# Reading an antibody interface with ribonuclease VapC

The target is the bacterial ribonuclease VapC: MIVVDSDVLAYLHLPGEFTDEAERLLEADSDWHVPILWRSEFRNILAGYLRRGVLSFDRACAIQREAEELLNGGEHEVDSMQVLELVRASDCSAYDCEFAAVAQALGATLVTTDAKLLKAFPAITRSLVAR

The starting antibody Fv is: VH: EVQLVESGGGLVQPGRSLRLSCTASGFTANVREISWVRQAPGKGLEWVAEIEKRLKLIHTEYAESVKGRFTISRDDSKSIVYLQMNSLRTEDTALYYCTRFMFKKIPGSDSEIAVMYVWGKGTTVTVSS VL: DIQMTQSPSSVSASVGDRVTITCRASQSISNLLNWYQQKPGKAPKLLIYAASQLESGVPSRFSGSGSGTDFTLTISSLQPEDFASYFCQQYHNVRWTFGGGTKVEME

Folding the sequences together gives this model.
Amino acid sequence: MIVVDSDVLAYLHLPGEFTDEAERLLEADSDWHVPILWRSEFRNILAGYLRRGVLSFDRACAIQREAEELLNGGEHEVDSMQVLELVRASDCSAYDCEFAAVAQALGATLVTTDAKLLKAFPAITRSLVAR
Amino acid sequence: EVQLVESGGGLVQPGRSLRLSCTASGFTANVREISWVRQAPGKGLEWVAEIEKRLKLIHTEYAESVKGRFTISRDDSKSIVYLQMNSLRTEDTALYYCTRFMFKKIPGSDSEIAVMYVWGKGTTVTVSS
Amino acid sequence: DIQMTQSPSSVSASVGDRVTITCRASQSISNLLNWYQQKPGKAPKLLIYAASQLESGVPSRFSGSGSGTDFTLTISSLQPEDFASYFCQQYHNVRWTFGGGTKVEME
Repeated sequence: MIVVDSDVLAYLHLPGEFTDEAERLLEADSDWHVPILWRSEFRNILAGYLRRGVLSFDRACAIQREAEELLNGGEHEVDSMQVLELVRASDCSAYDCEFAAVAQALGATLVTTDAKLLKAFPAITRSLVAR
Repeated sequence: EVQLVESGGGLVQPGRSLRLSCTASGFTANVREISWVRQAPGKGLEWVAEIEKRLKLIHTEYAESVKGRFTISRDDSKSIVYLQMNSLRTEDTALYYCTRFMFKKIPGSDSEIAVMYVWGKGTTVTVSS
Repeated sequence: DIQMTQSPSSVSASVGDRVTITCRASQSISNLLNWYQQKPGKAPKLLIYAASQLESGVPSRFSGSGSGTDFTLTISSLQPEDFASYFCQQYHNVRWTFGGGTKVEME
């Protein structure tokens, strides 16, 4: 069981620089966990693609449905005070700290490409790329 | 590193059919998202068709010049993409490349751009009577 | 579909020359334009992405500029290995469009 951030999900569902790494990660461990915030972040990523004309509306909708199906049963609410403690202990945004909070609550590793998360929480994070 | 290899080109008469194959090799061995691009002798590049798979969903797109005549498909167990070319015309004569694309992050931006970043060597299709 | 008009169709030039190639889109594409180099008998390769970003391993004598509808590729001092064809490209609504190409030839 692992926690992933929204960029790892984007690499899995959209052809990006680290899509191969994200697919290998899914093959190695298919039990993925996220804070419920992930829905809003992922929709915002897709909204950007729609505005730039990179994805059709139907394709963006299909991608969001596939991501929600993958993460069914793996979405978590986070404790606000735990998130704020992680914010206080780091330079990371509250949004990023929600992913770290899920990892702490589950005793799982957070897989990310975010250098700030990797630096701030080395005991609970692992790089997607270095793996 | 991903390497793409095309095959199945040849000489055919107008109105006949031909099937091209694109295979992936290297560490990942997956074709994933593939476009076909053709280049007529002495001419520029023309996009033909593309196929993408997202978990359970397959998306295909076609250039208007080939829509209804060409079909792109995949066999993931063999890591192969096919381009079935029916009702071939002389204007379909070209070197056919398969290419892999991605959405590449733009430095200093939250935006991405689509790029064709791996190309095969091409396979030649000649349509003549 | 977005049309890409590329000019000139060919350039005769010598080693050391400055070469400029232009590409015009039929509507605004922001900075979402790529340039590819195709050497004779070879597949194209990505040279510049997002109008101005050099792909890894591309020499600094190549530069790109422009936004909206008008884009330029510049080779500041032509080298022997730069005699090739160059293509601009864009992607919109899941459709790829290339410019007609520019062949850079030895004078």

The site combines a target loop, L14 to E17, with acidic D20 and E23 and a stretch from Y49 to E66 that includes basic R52 and R59. Numbering is sequential along each chain. All structures and outcomes here are computed, and none is measured. Each variant is compared with the baseline, the best design so far.

## 1. Heavy-chain R100S, light-chain H92N

What happens when both CDR3 loops receive smaller polar residues?

Prediction: Binding is expected to weaken greatly. Heavy-chain R100 originally forms a salt bridge with target D20, while light-chain H92 grazes target R52 and G53. Losing the bridge is a plausible cause, but the variant cannot be placed reliably on the target.

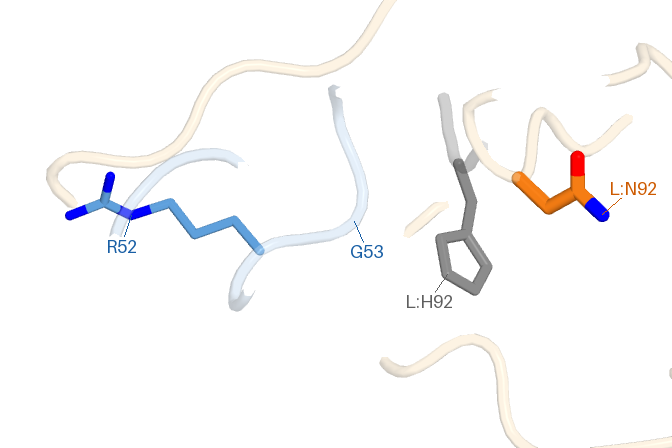
Light-chain H92N is shown near target R52 and G53, with the old side chain gray, the new orange and target residues blue. Here and below, any dashes link polar atoms that lie close in one sampled model; the description keeps to bonds found in a majority of the models.

## 2. Heavy-chain E112V, light-chain V94E

Suppose CDR-H3 loses a glutamate and CDR-L3 gains one?

Prediction: The pair is expected to enhance affinity and becomes the baseline. Heavy-chain V112 gives up a salt bridge to target R52 but packs against target Y49 and V54. Light-chain E94 turns a marginal contact into a hydrogen bond with target S56 and a salt bridge with target R59. Both side chains seem to suit their surroundings.

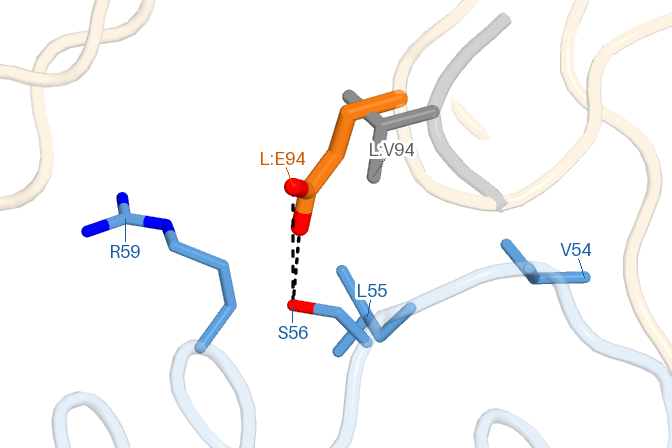
Light-chain V94E is shown with target V54, L55, S56 and R59.

## 3. Heavy-chain L55E, light-chain E94W

How do an acid in CDR-H2 and a tryptophan in CDR-L3 fare?

Prediction: They are predicted to weaken binding sharply. Heavy-chain E55 loses leucine's packing against target L12 and H13 and lies beside target E66, where like charges probably repel. Light-chain W94 still touches target S56 and R59, but without glutamate's hydrogen bond and salt bridge.

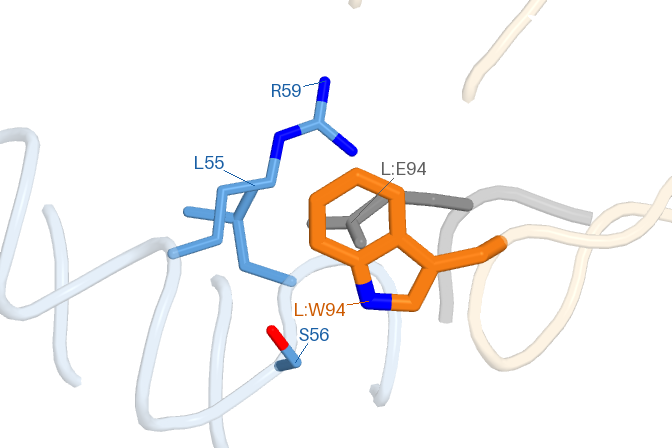
Light-chain E94W is shown with target L55, S56 and R59.

## 4. Heavy-chain L55Y/F103I

What if CDR-H2 gains an aromatic ring while CDR-H3 loses one?

Prediction: This is expected to reduce affinity. Heavy-chain Y55 additionally reaches target L26 and L70. Heavy-chain I103 keeps the backbone hydrogen bond to target P15 but loses target L14 and L55, so it may fill this hydrophobic patch less well.

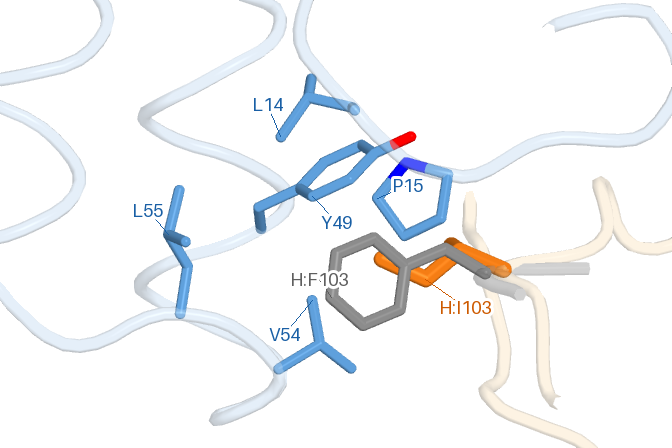
Heavy-chain F103I is shown with target L14, P15, Y49, V54 and L55.

## 5. Heavy-chain E52V/R54Q, light-chain N31D

What follows from removing two CDR-H2 charges and adding one to CDR-L1?

Prediction: Binding is predicted to strengthen, and all three mutations are carried forward. Heavy-chain V52 loses a salt bridge to target R59, light-chain D31 loses a hydrogen bond to target R52, and heavy-chain Q54 touches target H13 as arginine does. These contacts do not explain the gain.

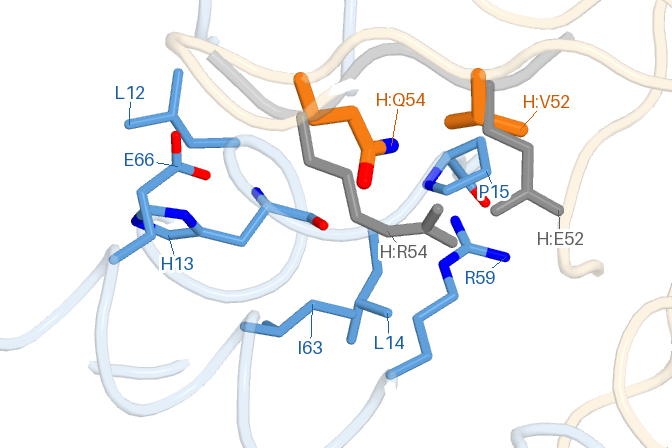
Heavy-chain E52V/R54Q is shown with target residues including H13, P15 and R59.

## 6. Heavy-chain S111M, light-chain N93L

Do hydrophobic replacements in the two CDR3 loops matter?

Prediction: Expected affinity is about the same, so the baseline stays. Heavy-chain M111 trades a hydrogen bond with target R52 for packing against target G48. Light-chain L93 keeps the bond to target G53, which uses only backbone atoms.

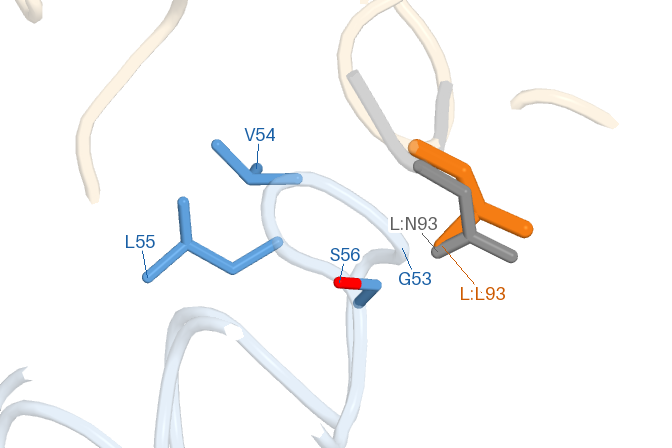
Light-chain N93L is shown with target G53, V54, L55 and S56.

## 7. Heavy-chain A29S/V52E

What if glutamate returns to CDR-H2, alongside a serine in CDR-H1?

Prediction: The variant is predicted to weaken binding. Heavy-chain position 29 has no stable contact either way. Heavy-chain E52 regains its salt bridge with target R59, while light-chain E94 loses packing against target L55 and R59. The two glutamates may compete for one arginine.

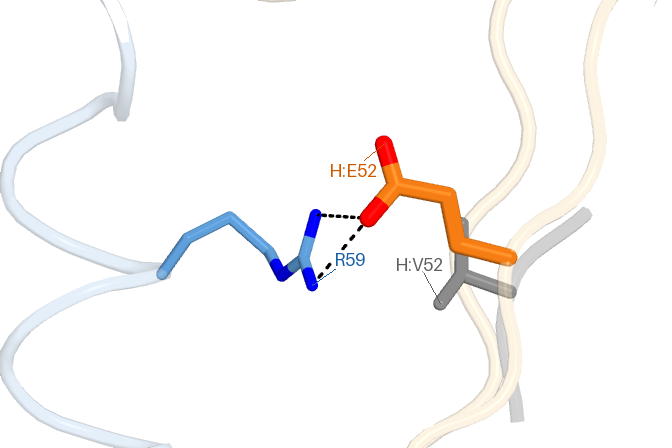
Heavy-chain V52E is shown with target R59.

## 8. Heavy-chain V52I/F101Y

How does a little extra bulk in CDR-H2 and CDR-H3 play out?

Prediction: Modelled binding hardly changes, and neither mutation is kept. Heavy-chain I52, like valine, only grazes target R59. Heavy-chain Y101 rests more fully on target P15 than phenylalanine does, without evident benefit.

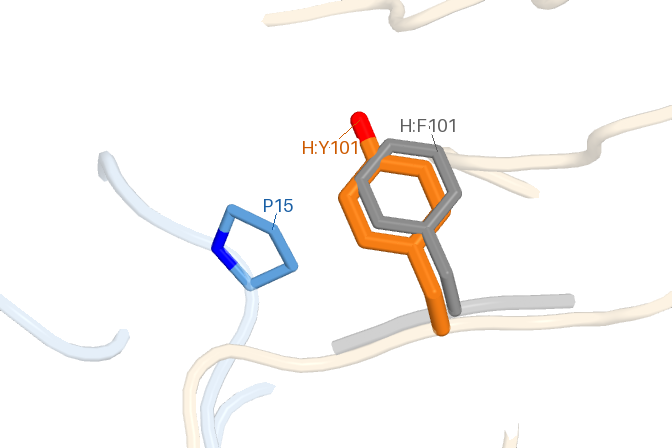
Heavy-chain F101Y is shown with target P15.

## 9. Heavy-chain L57D/S111D

What does an aspartate in each of CDR-H2 and CDR-H3 do?

Prediction: Affinity is expected to hold level, leaving the baseline in place. Heavy-chain D57 largely loses leucine's contacts with target A62 and E66, whereas heavy-chain D111 replaces a hydrogen bond to target R52 with a salt bridge. The effects may cancel.

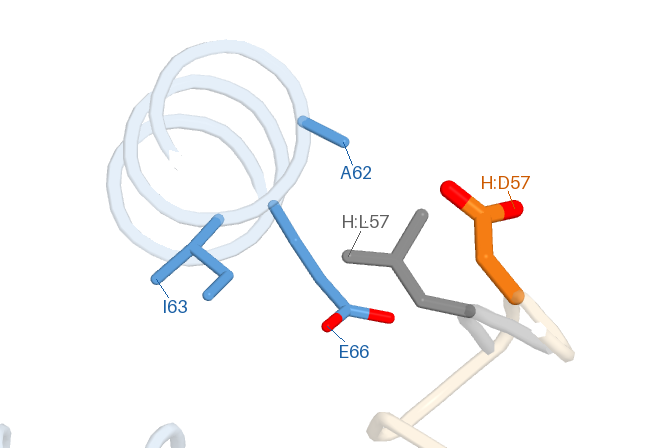
Heavy-chain L57D is shown with target A62, I63 and E66.

## 10. Heavy-chain F103L/S111E

How does CDR-H3 respond to a leucine and a glutamate?

Prediction: No clear change in binding is predicted, and the baseline stands. Heavy-chain L103 loses target L55 but, unlike isoleucine, retains target L14, which may be why it is tolerated. Heavy-chain E111 forms a salt bridge with target R52 and could also be masking a cost.

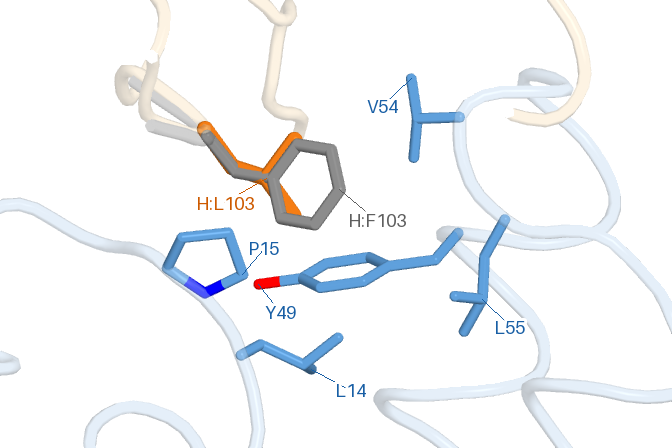
Heavy-chain F103L is shown with target L14, P15, Y49, V54 and L55.

## 11. Heavy-chain M102L/D110S/S111G

What happens when three CDR-H3 side chains are shortened?

Prediction: Computed affinity stays similar, and the mutations are set aside. Heavy-chain L102 keeps target G16 but loses target E17, and heavy-chain G111 lets go of target R52. Heavy-chain position 110 has no lasting contact in either form. The lost interactions appear dispensable here.

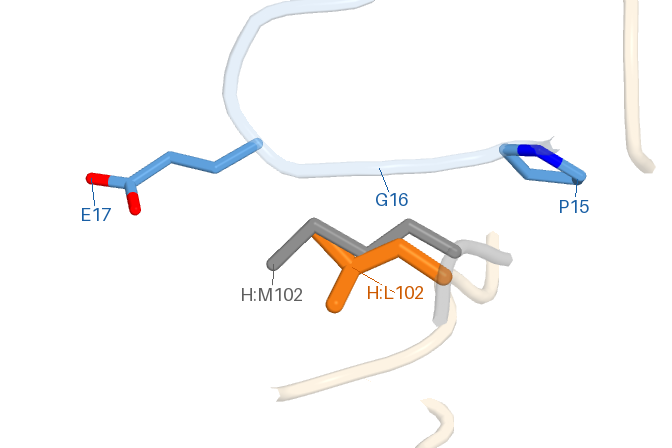
Heavy-chain M102L is shown with target P15, G16 and E17.

## 12. Heavy-chain K56S, light-chain S30P

Does a serine in CDR-H2 with a proline in CDR-L1 shift the balance?

Prediction: Binding is expected to remain much the same, so the baseline holds. Heavy-chain S56 adds a side-chain hydrogen bond to target E66, but heavy-chain L57 loses its backbone bond there, perhaps an even trade. Light-chain P30 gives up a faint contact with target R52.

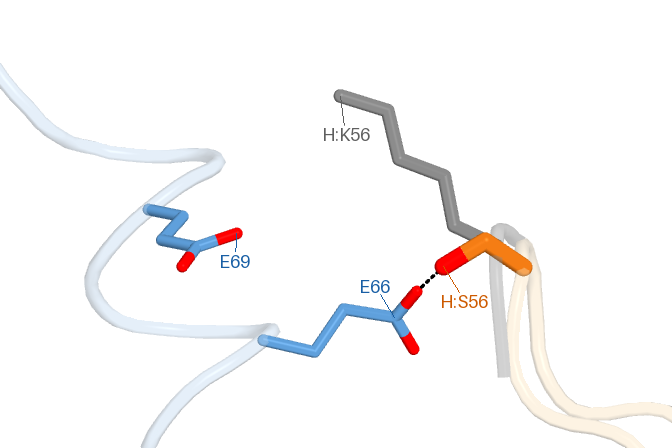
Heavy-chain K56S is shown with target E66 and E69.

## 13. Heavy-chain F101W/I113V

What about a larger ring and a smaller aliphatic residue in CDR-H3?

Prediction: Together they are expected to enhance affinity, and both enter the baseline. Heavy-chain W101 packs against target P15, which phenylalanine only brushes, while heavy-chain position 113 still lacks a stable contact. A broad ring suits proline, but tyrosine reaches it in variant 8 without a gain, so the cause is uncertain.

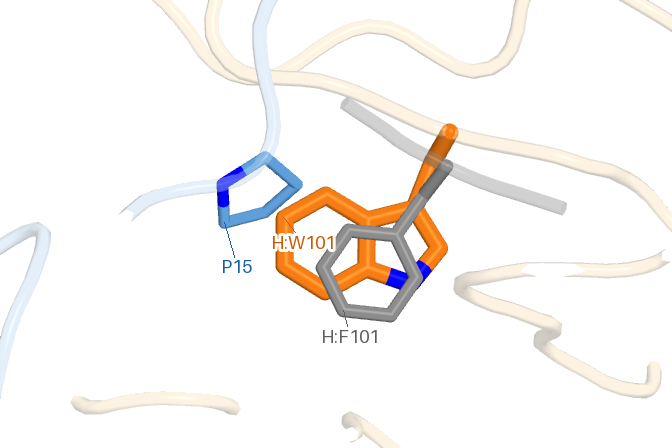
Heavy-chain F101W is shown with target P15.

## 14. Heavy-chain M102L/V112P

How do a leucine and a proline in CDR-H3 compare with the baseline?

Prediction: Weaker binding is predicted. Heavy-chain L102 again loses target E17, and heavy-chain P112 touches target Y49 just as valine does. Because the leucine is tolerated in variant 11, suspicion falls on proline constraining the loop, though it is never tested alone.

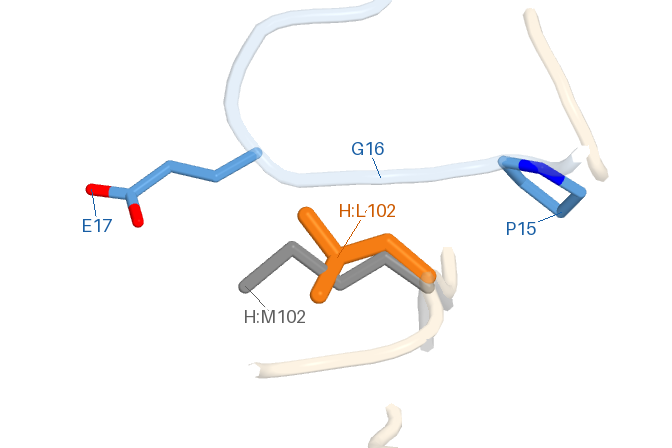
Heavy-chain M102L is shown with target P15, G16 and E17.

## 15. Heavy-chain K56R/S111E

What comes of an arginine in CDR-H2 and a glutamate in CDR-H3?

Prediction: Expected affinity is essentially unchanged, and neither is adopted. Heavy-chain R56 preserves the backbone bond to target E66. Heavy-chain E111 adds a salt bridge to target R52, once more without a net gain.

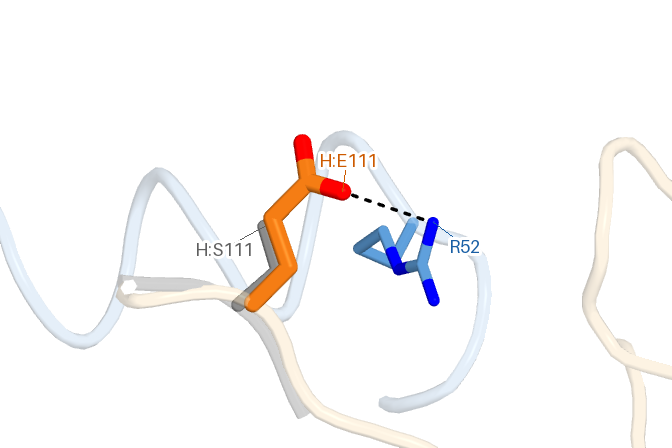
Heavy-chain S111E is shown with target R52.

## 16. Heavy-chain E33Q/Q54H

What if CDR-H1 loses a charge and CDR-H2 takes a histidine?

Prediction: The pair is predicted to strengthen binding and is kept. Heavy-chain Q33 stays against target P15. Heavy-chain H54 retains glutamine's contacts with target R59 and I63, adding packing against R59 and a hydrogen bond to the target H13 backbone. Its polar ring may help by linking both parts of the site. Meanwhile, heavy-chain V52 gains packing against target P15 and heavy-chain W101 loses it.

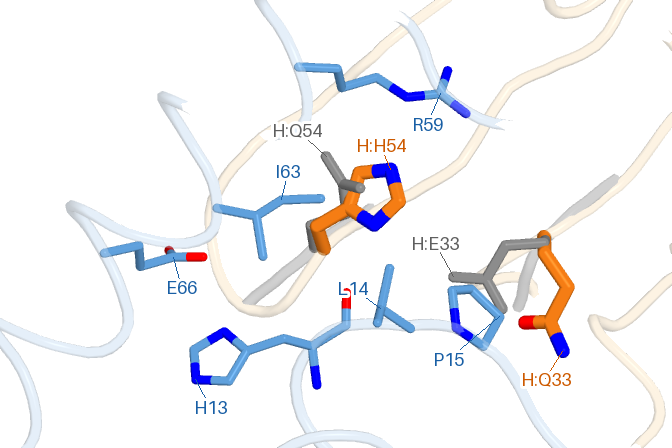
Heavy-chain E33Q/Q54H is shown with target residues including H13, P15, R59 and I63.

## The resulting design

Variant 16 is the best overall, with a confidently modelled interface and predicted binding far stronger than at the start. It carries heavy-chain E33Q/E52V/R54H/F101W/E112V/I113V and light-chain N31D/V94E.

Its sequence is: VH: EVQLVESGGGLVQPGRSLRLSCTASGFTANVRQISWVRQAPGKGLEWVAEIVKHLKLIHTEYAESVKGRFTISRDDSKSIVYLQMNSLRTEDTALYYCTRWMFKKIPGSDSVVAVMYVWGKGTTVTVSS VL: DIQMTQSPSSVSASVGDRVTITCRASQSISDLLNWYQQKPGKAPKLLIYAASQLESGVPSRFSGSGSGTDFTLTISSLQPEDFASYFCQQYHNERWTFGGGTKVEME

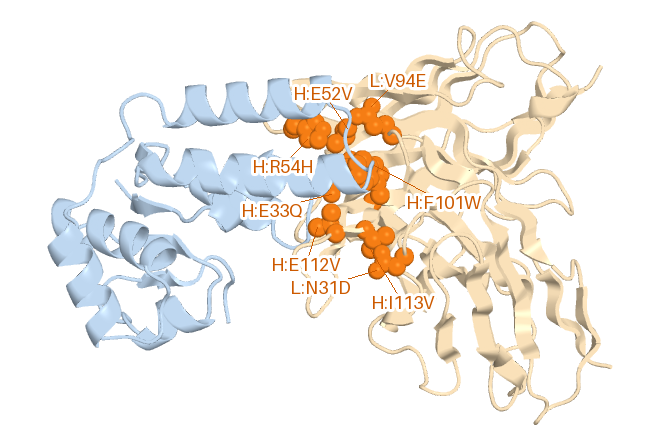
The final complex shows the target in pale blue, the binder in pale orange and side chains that differ from the start as orange spheres.

## What this target wants

Since the mutations come in groups, these preferences are inferences. The predictions favor arginines at heavy-chain 32 and 100 facing the target's D20 and E23 patch, and glutamate at light-chain 94 facing target S56 and R59. Target R59 also seems suited by histidine at heavy-chain 54, with a nonpolar residue at heavy-chain 52.

For packing, they favor leucine at heavy-chain 55 against target L12 and H13, phenylalanine or perhaps leucine at heavy-chain 103 among target L14, P15 and Y49, and valine at heavy-chain 112 against target Y49.

They disfavor designs with acids at heavy-chain 52 or 55, serine at heavy-chain 100, isoleucine at heavy-chain 103, proline at heavy-chain 112 or tryptophan at light-chain 94. An extra salt bridge from heavy-chain 111 to target R52 brings no predicted advantage.